Side-chain changes in a minibinder designed against a TIGR04255 family protein

The target was a TIGR04255 family protein from Gammaproteobacteria.

Target sequence: MVNKIVAKKASIRFEKLGVSGLKSKLEALQEALRDRFPKSHMPRVQALNIDLTNPNAVQVDQDGAYELHMVSADNVHALKIGNQGFDYSVRNYVPFEEQKEMFLHVVSMVMRAMDVKYVGHISMQNINMLAFDAEGAAANIRENSPFAVTDKGIDEAWQRVGAATRHDYELDDGLIGLVVHSTIAHEGQSFIPQPEWELWQFMGGIPVVQERSLLLTISVAHHQQGKEQRAPQGVSLVNLDLQDVENKFDQIHEHLNRTYGSITKES

Starting minibinder: SITLLIYAFDEEKNFPFKYSGKADDTDNSEELKQLLRDLVKENAPDMDDKSIDEHVEEFVRKVKEQFKGDYIAILVIDKF

Modelled complex:
Amino acid sequence: MVNKIVAKKASIRFEKLGVSGLKSKLEALQEALRDRFPKSHMPRVQALNIDLTNPNAVQVDQDGAYELHMVSADNVHALKIGNQGFDYSVRNYVPFEEQKEMFLHVVSMVMRAMDVKYVGHISMQNINMLAFDAEGAAANIRENSPFAVTDKGIDEAWQRVGAATRHDYELDDGLIGLVVHSTIAHEGQSFIPQPEWELWQFMGGIPVVQERSLLLTISVAHHQQGKEQRAPQGVSLVNLDLQDVENKFDQIHEHLNRTYGSITKES
Amino acid sequence: SITLLIYAFDEEKNFPFKYSGKADDTDNSEELKQLLRDLVKENAPDMDDKSIDEHVEEFVRKVKEQFKGDYIAILVIDKF
Repeated sequence: MVNKIVAKKASIRFEKLGVSGLKSKLEALQEALRDRFPKSHMPRVQALNIDLTNPNAVQVDQDGAYELHMVSADNVHALKIGNQGFDYSVRNYVPFEEQKEMFLHVVSMVMRAMDVKYVGHISMQNINMLAFDAEGAAANIRENSPFAVTDKGIDEAWQRVGAATRHDYELDDGLIGLVVHSTIAHEGQSFIPQPEWELWQFMGGIPVVQERSLLLTISVAHHQQGKEQRAPQGVSLVNLDLQDVENKFDQIHEHLNRTYGSITKES
Repeated sequence: SITLLIYAFDEEKNFPFKYSGKADDTDNSEELKQLLRDLVKENAPDMDDKSIDEHVEEFVRKVKEQFKGDYIAILVIDKF
């Protein structure tokens, strides 16, 4: 079966770490990961908000926090590591076992270098690019699927240039969250979220849609606790246990694969 | 509101973003200033030109002060 994945991301959050000593911890981590991720830089990253209700105010957060951005020599693997967790991004596709080995390796290095004690949500996302067939349907989507979006207009005079669906699902009282998003994407359009554009540019370029396609994004997250058990502040943290992280990573991958299989025709 | 991400480096980077260069030179970039004016107008179409200019000048002033001596890249995050 031809693989339709154009980007993968795996993420883990941990308790927000203090900024004191953050740079030196990230520098130690940079050295520890250099064998796999030889390209790196460490910008300070800051969000500025322009308050449209106050014409004289630009809200500047305090000094930005350092992030460590790292890229493999072949530009296939990238890391964005900050004081609240990390994202591991893949250009195009690697097999799950390769993604998992890299993800867990980075978790182990981060936990030691940054002295992480608690883990928040763990998530996984695949972006699939599906061609439209001659009849204007996404070739791989099951008939009568709620995620099916056709390329057909109202009649032969009208061309459909936009359509999108977003479906949010929960399992086990919100322990597992699932988002399925599909949209018509046009040639030259980026399918990478704007907050990730610096990392992808550093990773050798921001990819764009090569031809009119249906983008199918499937995201699964493990939130550590269901809603009934969560603290009132809504943040669930558990003691860091590498075997538990691995088990939960396997679990959300299985959910992602079953979801893809239920949406698409045969694998 | 409008959210911008600013990445600051101690050495020159060549990113094809809305602004890439020394923070100290932001007030000389009419392209950046016009982009900011357009963003404010799009998000607050009833705002008068004086108020728009005040937002843009305040932004540039704070960027120069906050990132003096740094090389920066500025990325705009669109609403929705």

All structures and binding outcomes described here were predicted by computation, and none was measured.

The first mutant carried A8L, and its predicted affinity fell sharply. Ala8, in the binder's first strand, had formed a backbone hydrogen bond with the target's Arg44. With leucine there, no reliable bound arrangement emerged. Leucine has the same backbone groups as alanine, so the likely trouble was a side chain too bulky for its surroundings. The mutation was discarded.

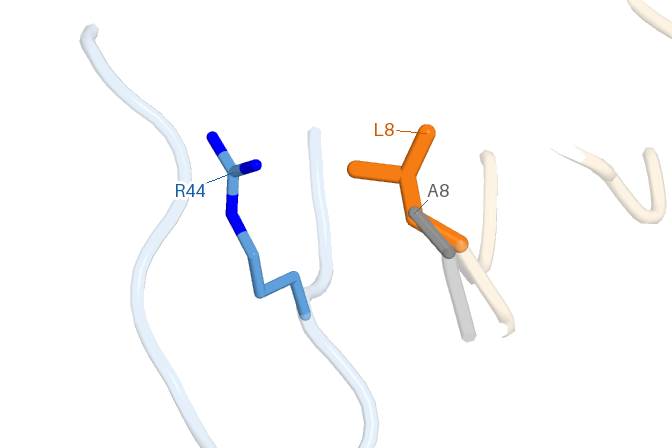
A8L beside the target's Arg44, with the old side chain in gray, the new one in orange and target residues in blue. Each close-up shows one of several predicted models, with close polar atoms joined by dashes; the text counts only contacts that most of the models share.

With K62Y, in the binder's third helix, predicted affinity increased. Lys62 had hydrogen-bonded to the backbone of the target's Val58 and rested against Val58 and Val60. Tyrosine gave up that bond but still touched both valines, reached the target's Leu48 and formed a hydrogen bond with its Gln46. A ring tipped with a hydroxyl probably suited this hydrophobic patch and its polar edge better than a flexible, charged chain. This mutant became the best design so far.

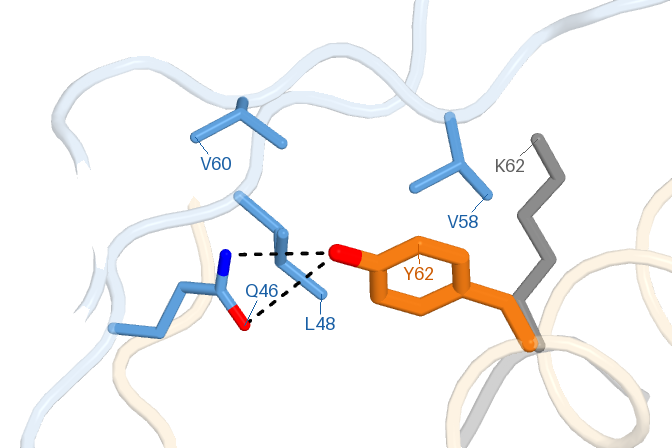
K62Y with the target's Gln46, Leu48, Val58 and Val60.

Combining L4Q and Y7F in the first strand made the modelled interaction much weaker. The binder's Leu4 had paired through its backbone with the target's Leu48, while Tyr7 had lain against the target's Pro43, Val45, His69 and Glu198. The mutant could not be placed on the target with confidence. A polar glutamine may have unsettled the strand, or the tyrosine hydroxyl may have been missed, but the effects could not be separated. Neither mutation was kept.

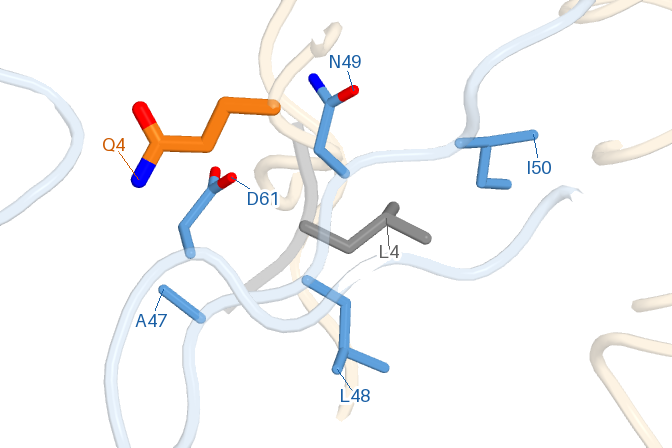
L4Q, with the mutant overlaid on the earlier design's pose, near the target's Ala47, Leu48, Asn49, Ile50 and Asp61.

The pair E58T and F67M, both in the third helix, left predicted affinity essentially unchanged. Glu58 had touched the target's Asn56. Threonine did too, and also met Ala57 and hydrogen-bonded to the backbone of Pro55. At binder position 67, methionine preserved phenylalanine's contact with the target's Gln46 but not with Arg44. Gain and loss may have cancelled, or both may have mattered little, and the best design so far stood.

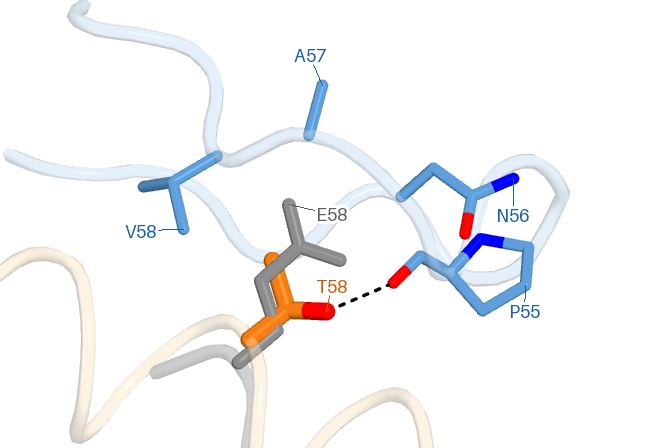
E58T beside the target's Pro55, Asn56, Ala57 and Val58.

When Q66E was made together with I77F, the modelled interface deteriorated. Gln66, in the third helix, had only grazed the target's Arg44, and glutamate formed a salt bridge with it. Ile77, in a loop near the binder's end, had contacted the target's Gln194 and Pro195, whereas phenylalanine touched only the proline. The binder's neighbouring Val76 also lost a backbone hydrogen bond to Gln194. Loosened contact with that glutamine may have outweighed the new charge pair. Both mutations were dropped.

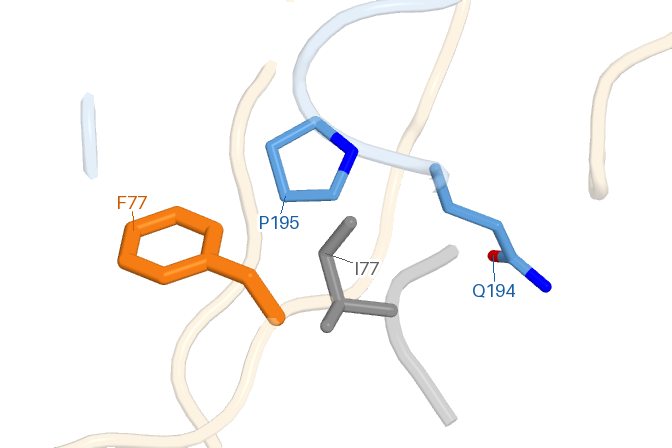
I77F with the target's Gln194 and Pro195.

Predicted affinity was far lower for the mutant carrying L5F and F17R. Leu5, in the first strand, had bridged the target's Ala47 and Pro195, but phenylalanine reached only Ala47. The loop residue Phe17 had leaned on the target's Trp197 and Glu198, and arginine found no lasting partner, despite the nearby acid. The binder's Leu75 also left Trp197, and its Asp78 lost a backbone hydrogen bond to the target's Gln194. New contacts from the binder's Phe9 and Pro16 evidently did not make up for the disturbed packing along this target helix, and the mutant was set aside.

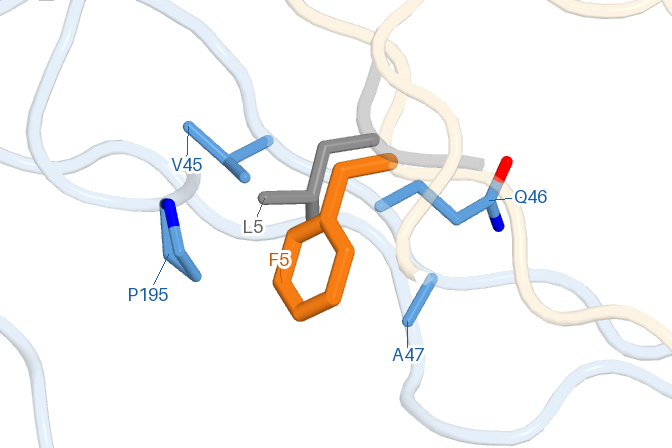
L5F among the target's Val45, Gln46, Ala47 and Pro195.

T3S with E58Q produced no appreciable change in the modelled interaction. In the first strand, serine retained threonine's hydrogen bond to the target's Asn49. Glutamine at binder position 58 still touched the target's Asn56, added packing against Val58 and hydrogen-bonded to the backbone of Pro55, Ala57 and Val58. As with threonine earlier, extra bonds to this stretch brought no net benefit, perhaps because they merely replaced bonds to water. Neither mutation was adopted.

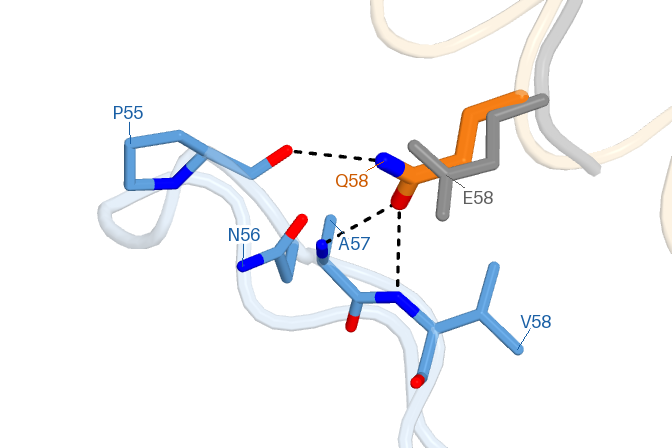
E58Q alongside the target's Pro55, Asn56, Ala57 and Val58.

The next mutant combined L4M and I77L, and the modelled interface improved. Met4 maintained the backbone pairing with the target's Leu48 and added side-chain packing against Ile50. Leu77 stayed on the target's Gln194 but let go of Pro195. Methionine's longer, still nonpolar reach offered a plausible explanation, although neither mutation was tested alone. Both were carried forward in the new best design so far.

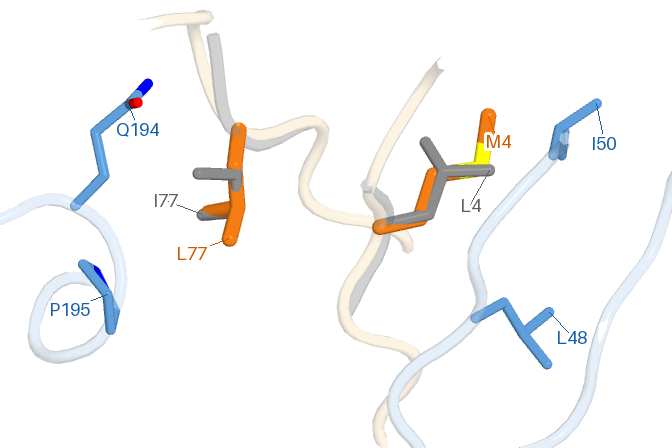
L4M and I77L with the target's Leu48, Ile50, Gln194 and Pro195.

Adding F9Y and H55F made the modelled interaction stronger. In the first strand, Tyr9 kept phenylalanine's contacts with the target's His41 and Pro43 and also packed against Glu198, forming a hydrogen bond with it. In the third helix, His55 had touched the target's Leu52, whereas Phe55 spanned Ile50, Leu52 and Val58. The binder's Phe15 also gained contact with the target's Phe202. A hydroxyl facing a carboxylate and a nonpolar ring among aliphatic side chains were both sensible matches, and either could have driven the gain. The pair joined the best design so far.

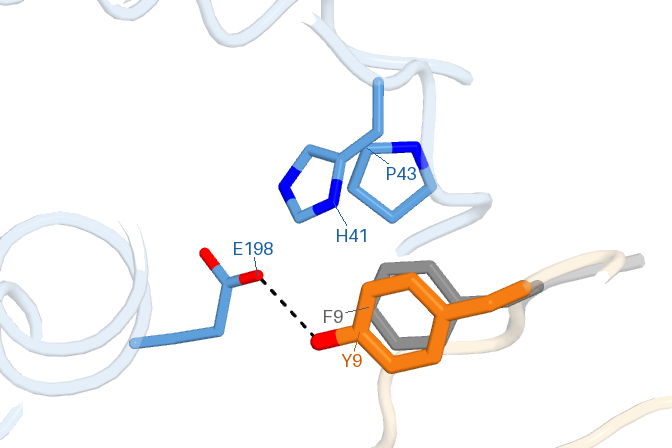
F9Y with the target's His41, Pro43 and Glu198.

For N43M with Q66W, predicted affinity decreased. Asn43, in the binder's second helix, had scarcely reached the target's Leu52, and methionine packed against it. Gln66 had by then been making a hydrogen bond with the target's Arg44 that involved the backbone, while tryptophan only brushed Arg44 and Gln46. The lost bond, or a poorly accommodated indole ring, may have cost more than methionine supplied. Neither mutation was retained.

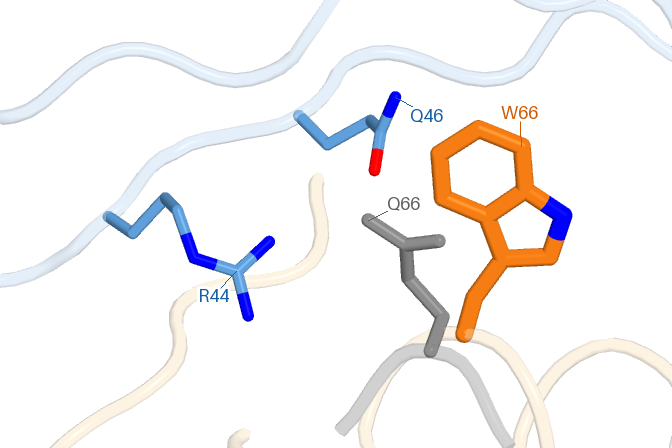
Q66W near the target's Arg44 and Gln46.

The modelled interface deteriorated greatly with L5R and F59Y. Arg5 gave up leucine's packing on the target's Ala47 and Pro195, instead touching Val45 and hydrogen-bonding to the Pro195 backbone. It also brought a positive charge close to the target's Lys80. In the third helix, Phe59 had rested on the target's Ile50, and tyrosine shifted to Leu48. The binder's Asn43 gained contact with the target's Leu52, but Phe15 lost Phe202. Charge repulsion and lost hydrophobic contacts were likely contributors, and the pair was rejected.

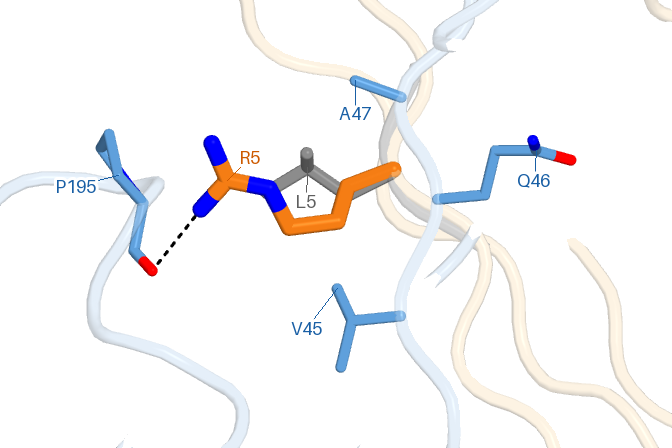
L5R among the target's Val45, Gln46, Ala47 and Pro195.

On its own, I2W lowered predicted affinity. Like isoleucine, Trp2 paired through the first strand's backbone with the target's Ile50 and touched Leu52, and it added packing against Ile50. Elsewhere, the binder's Phe59 gained the target's Leu48, while Leu75 lost Trp197. The local contacts did not explain the decline, though the large ring may have shifted how the binder sat. Ile2 stayed.

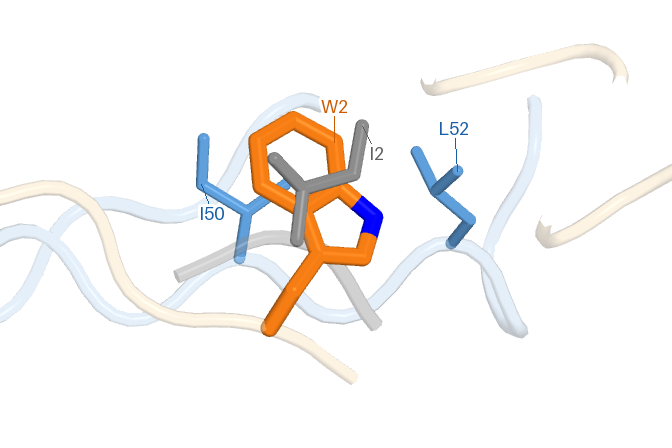
I2W with the target's Ile50 and Leu52.

A44L together with F59E gave a large decrease in predicted affinity. The loop residue Leu44 touched the target's Leu52, as alanine had, but the binder's Val40 no longer did. Glu59 lay against the target's Val58 in place of phenylalanine's contact with Ile50, and the binder's Phe15 picked up the target's His41. A carboxylate in such nonpolar surroundings was probably costly, and crowding around Leu52 may have added to the penalty. The best design so far was unchanged.

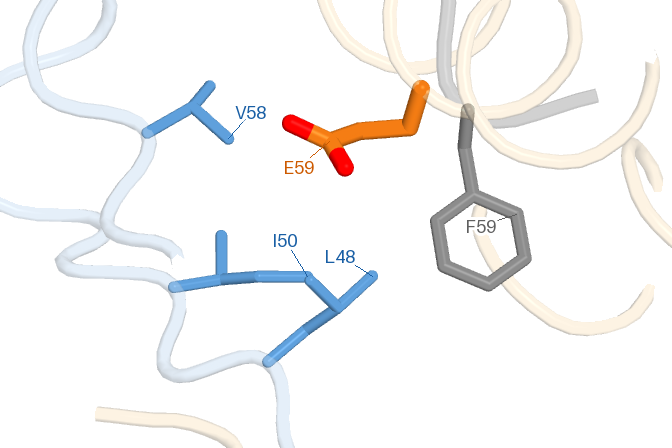
F59E near the target's Leu48, Ile50 and Val58.

With S1E and V40L, the modelled interaction became much weaker. The binder's terminal Ser1 had hydrogen-bonded to the target's Asn49, which glutamate merely touched. In the second helix, Leu40 hardly met the target's Leu52, although the smaller valine had packed against it. The binder's Met47 and Phe59 gained contacts, but Tyr7, Phe15 and Phe55 lost the target's Pro43, Phe202 and Leu52, respectively. Such scattered changes suggested that the whole interface had shifted, and both mutations were discarded.

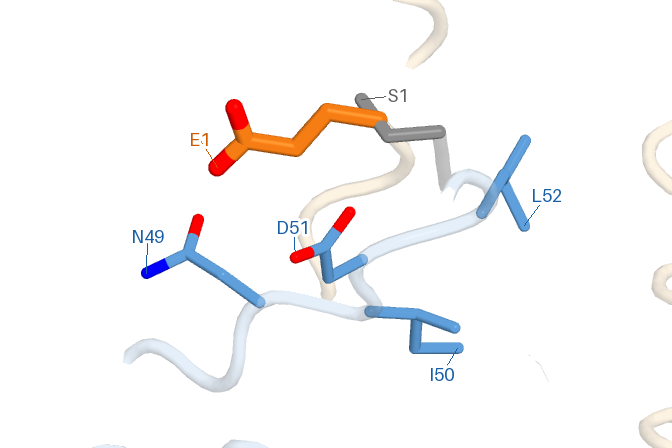
S1E beside the target's Asn49, Ile50, Asp51 and Leu52.

The best design overall carried L4M, F9Y, H55F, K62Y and I77L. It formed a confidently modelled interface, with predicted affinity far higher than at the start.

Final minibinder: SITMLIYAYDEEKNFPFKYSGKADDTDNSEELKQLLRDLVKENAPDMDDKSIDEFVEEFVRYVKEQFKGDYIAILVLDKF

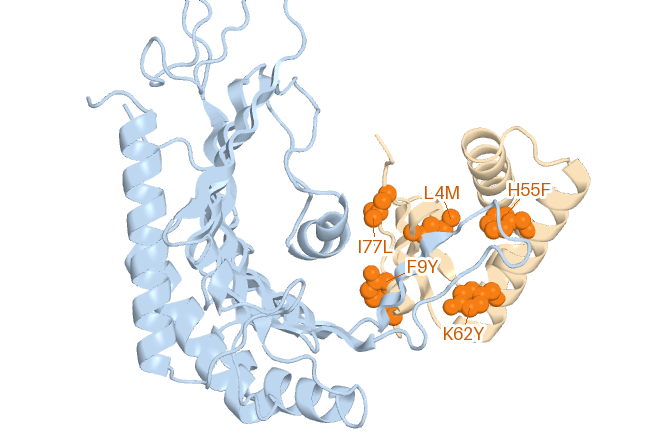
The final complex, with the target in pale blue, the binder in pale orange and side chains that differ from the start as orange spheres.

For this target, the predictions favor a binder strand whose positions 2, 4, 6 and 8 pair through the backbone with the target's Ile50, Leu48, Gln46 and Arg44. Alanine was preferred to leucine at 8, and isoleucine to tryptophan at 2. The target's hydrophobic Leu48, Ile50, Leu52, Val58 and Val60 were best covered by the binder's Met4, Val40, Phe55, Phe59 and Tyr62. Tyrosines suited places where packing adjoined a polar partner, with binder position 62 facing the target's Gln46 and position 9 facing Glu198. Along the target's helix from Gln194 to Phe202, the favored design kept leucines at binder positions 5, 75 and 77 and phenylalanines at 15 and 17.

The predictions argue against charged residues at the binder's hydrophobic positions 5, 17 and 59, glutamine at 4, and larger side chains at 5, 40 and 44, although each of these was tried only alongside another mutation. Extra hydrogen bonds from position 58 and a salt bridge from position 66 brought no net predicted gain in the mutants that carried them. The favored designs extended nonpolar packing while preserving the strand pairing.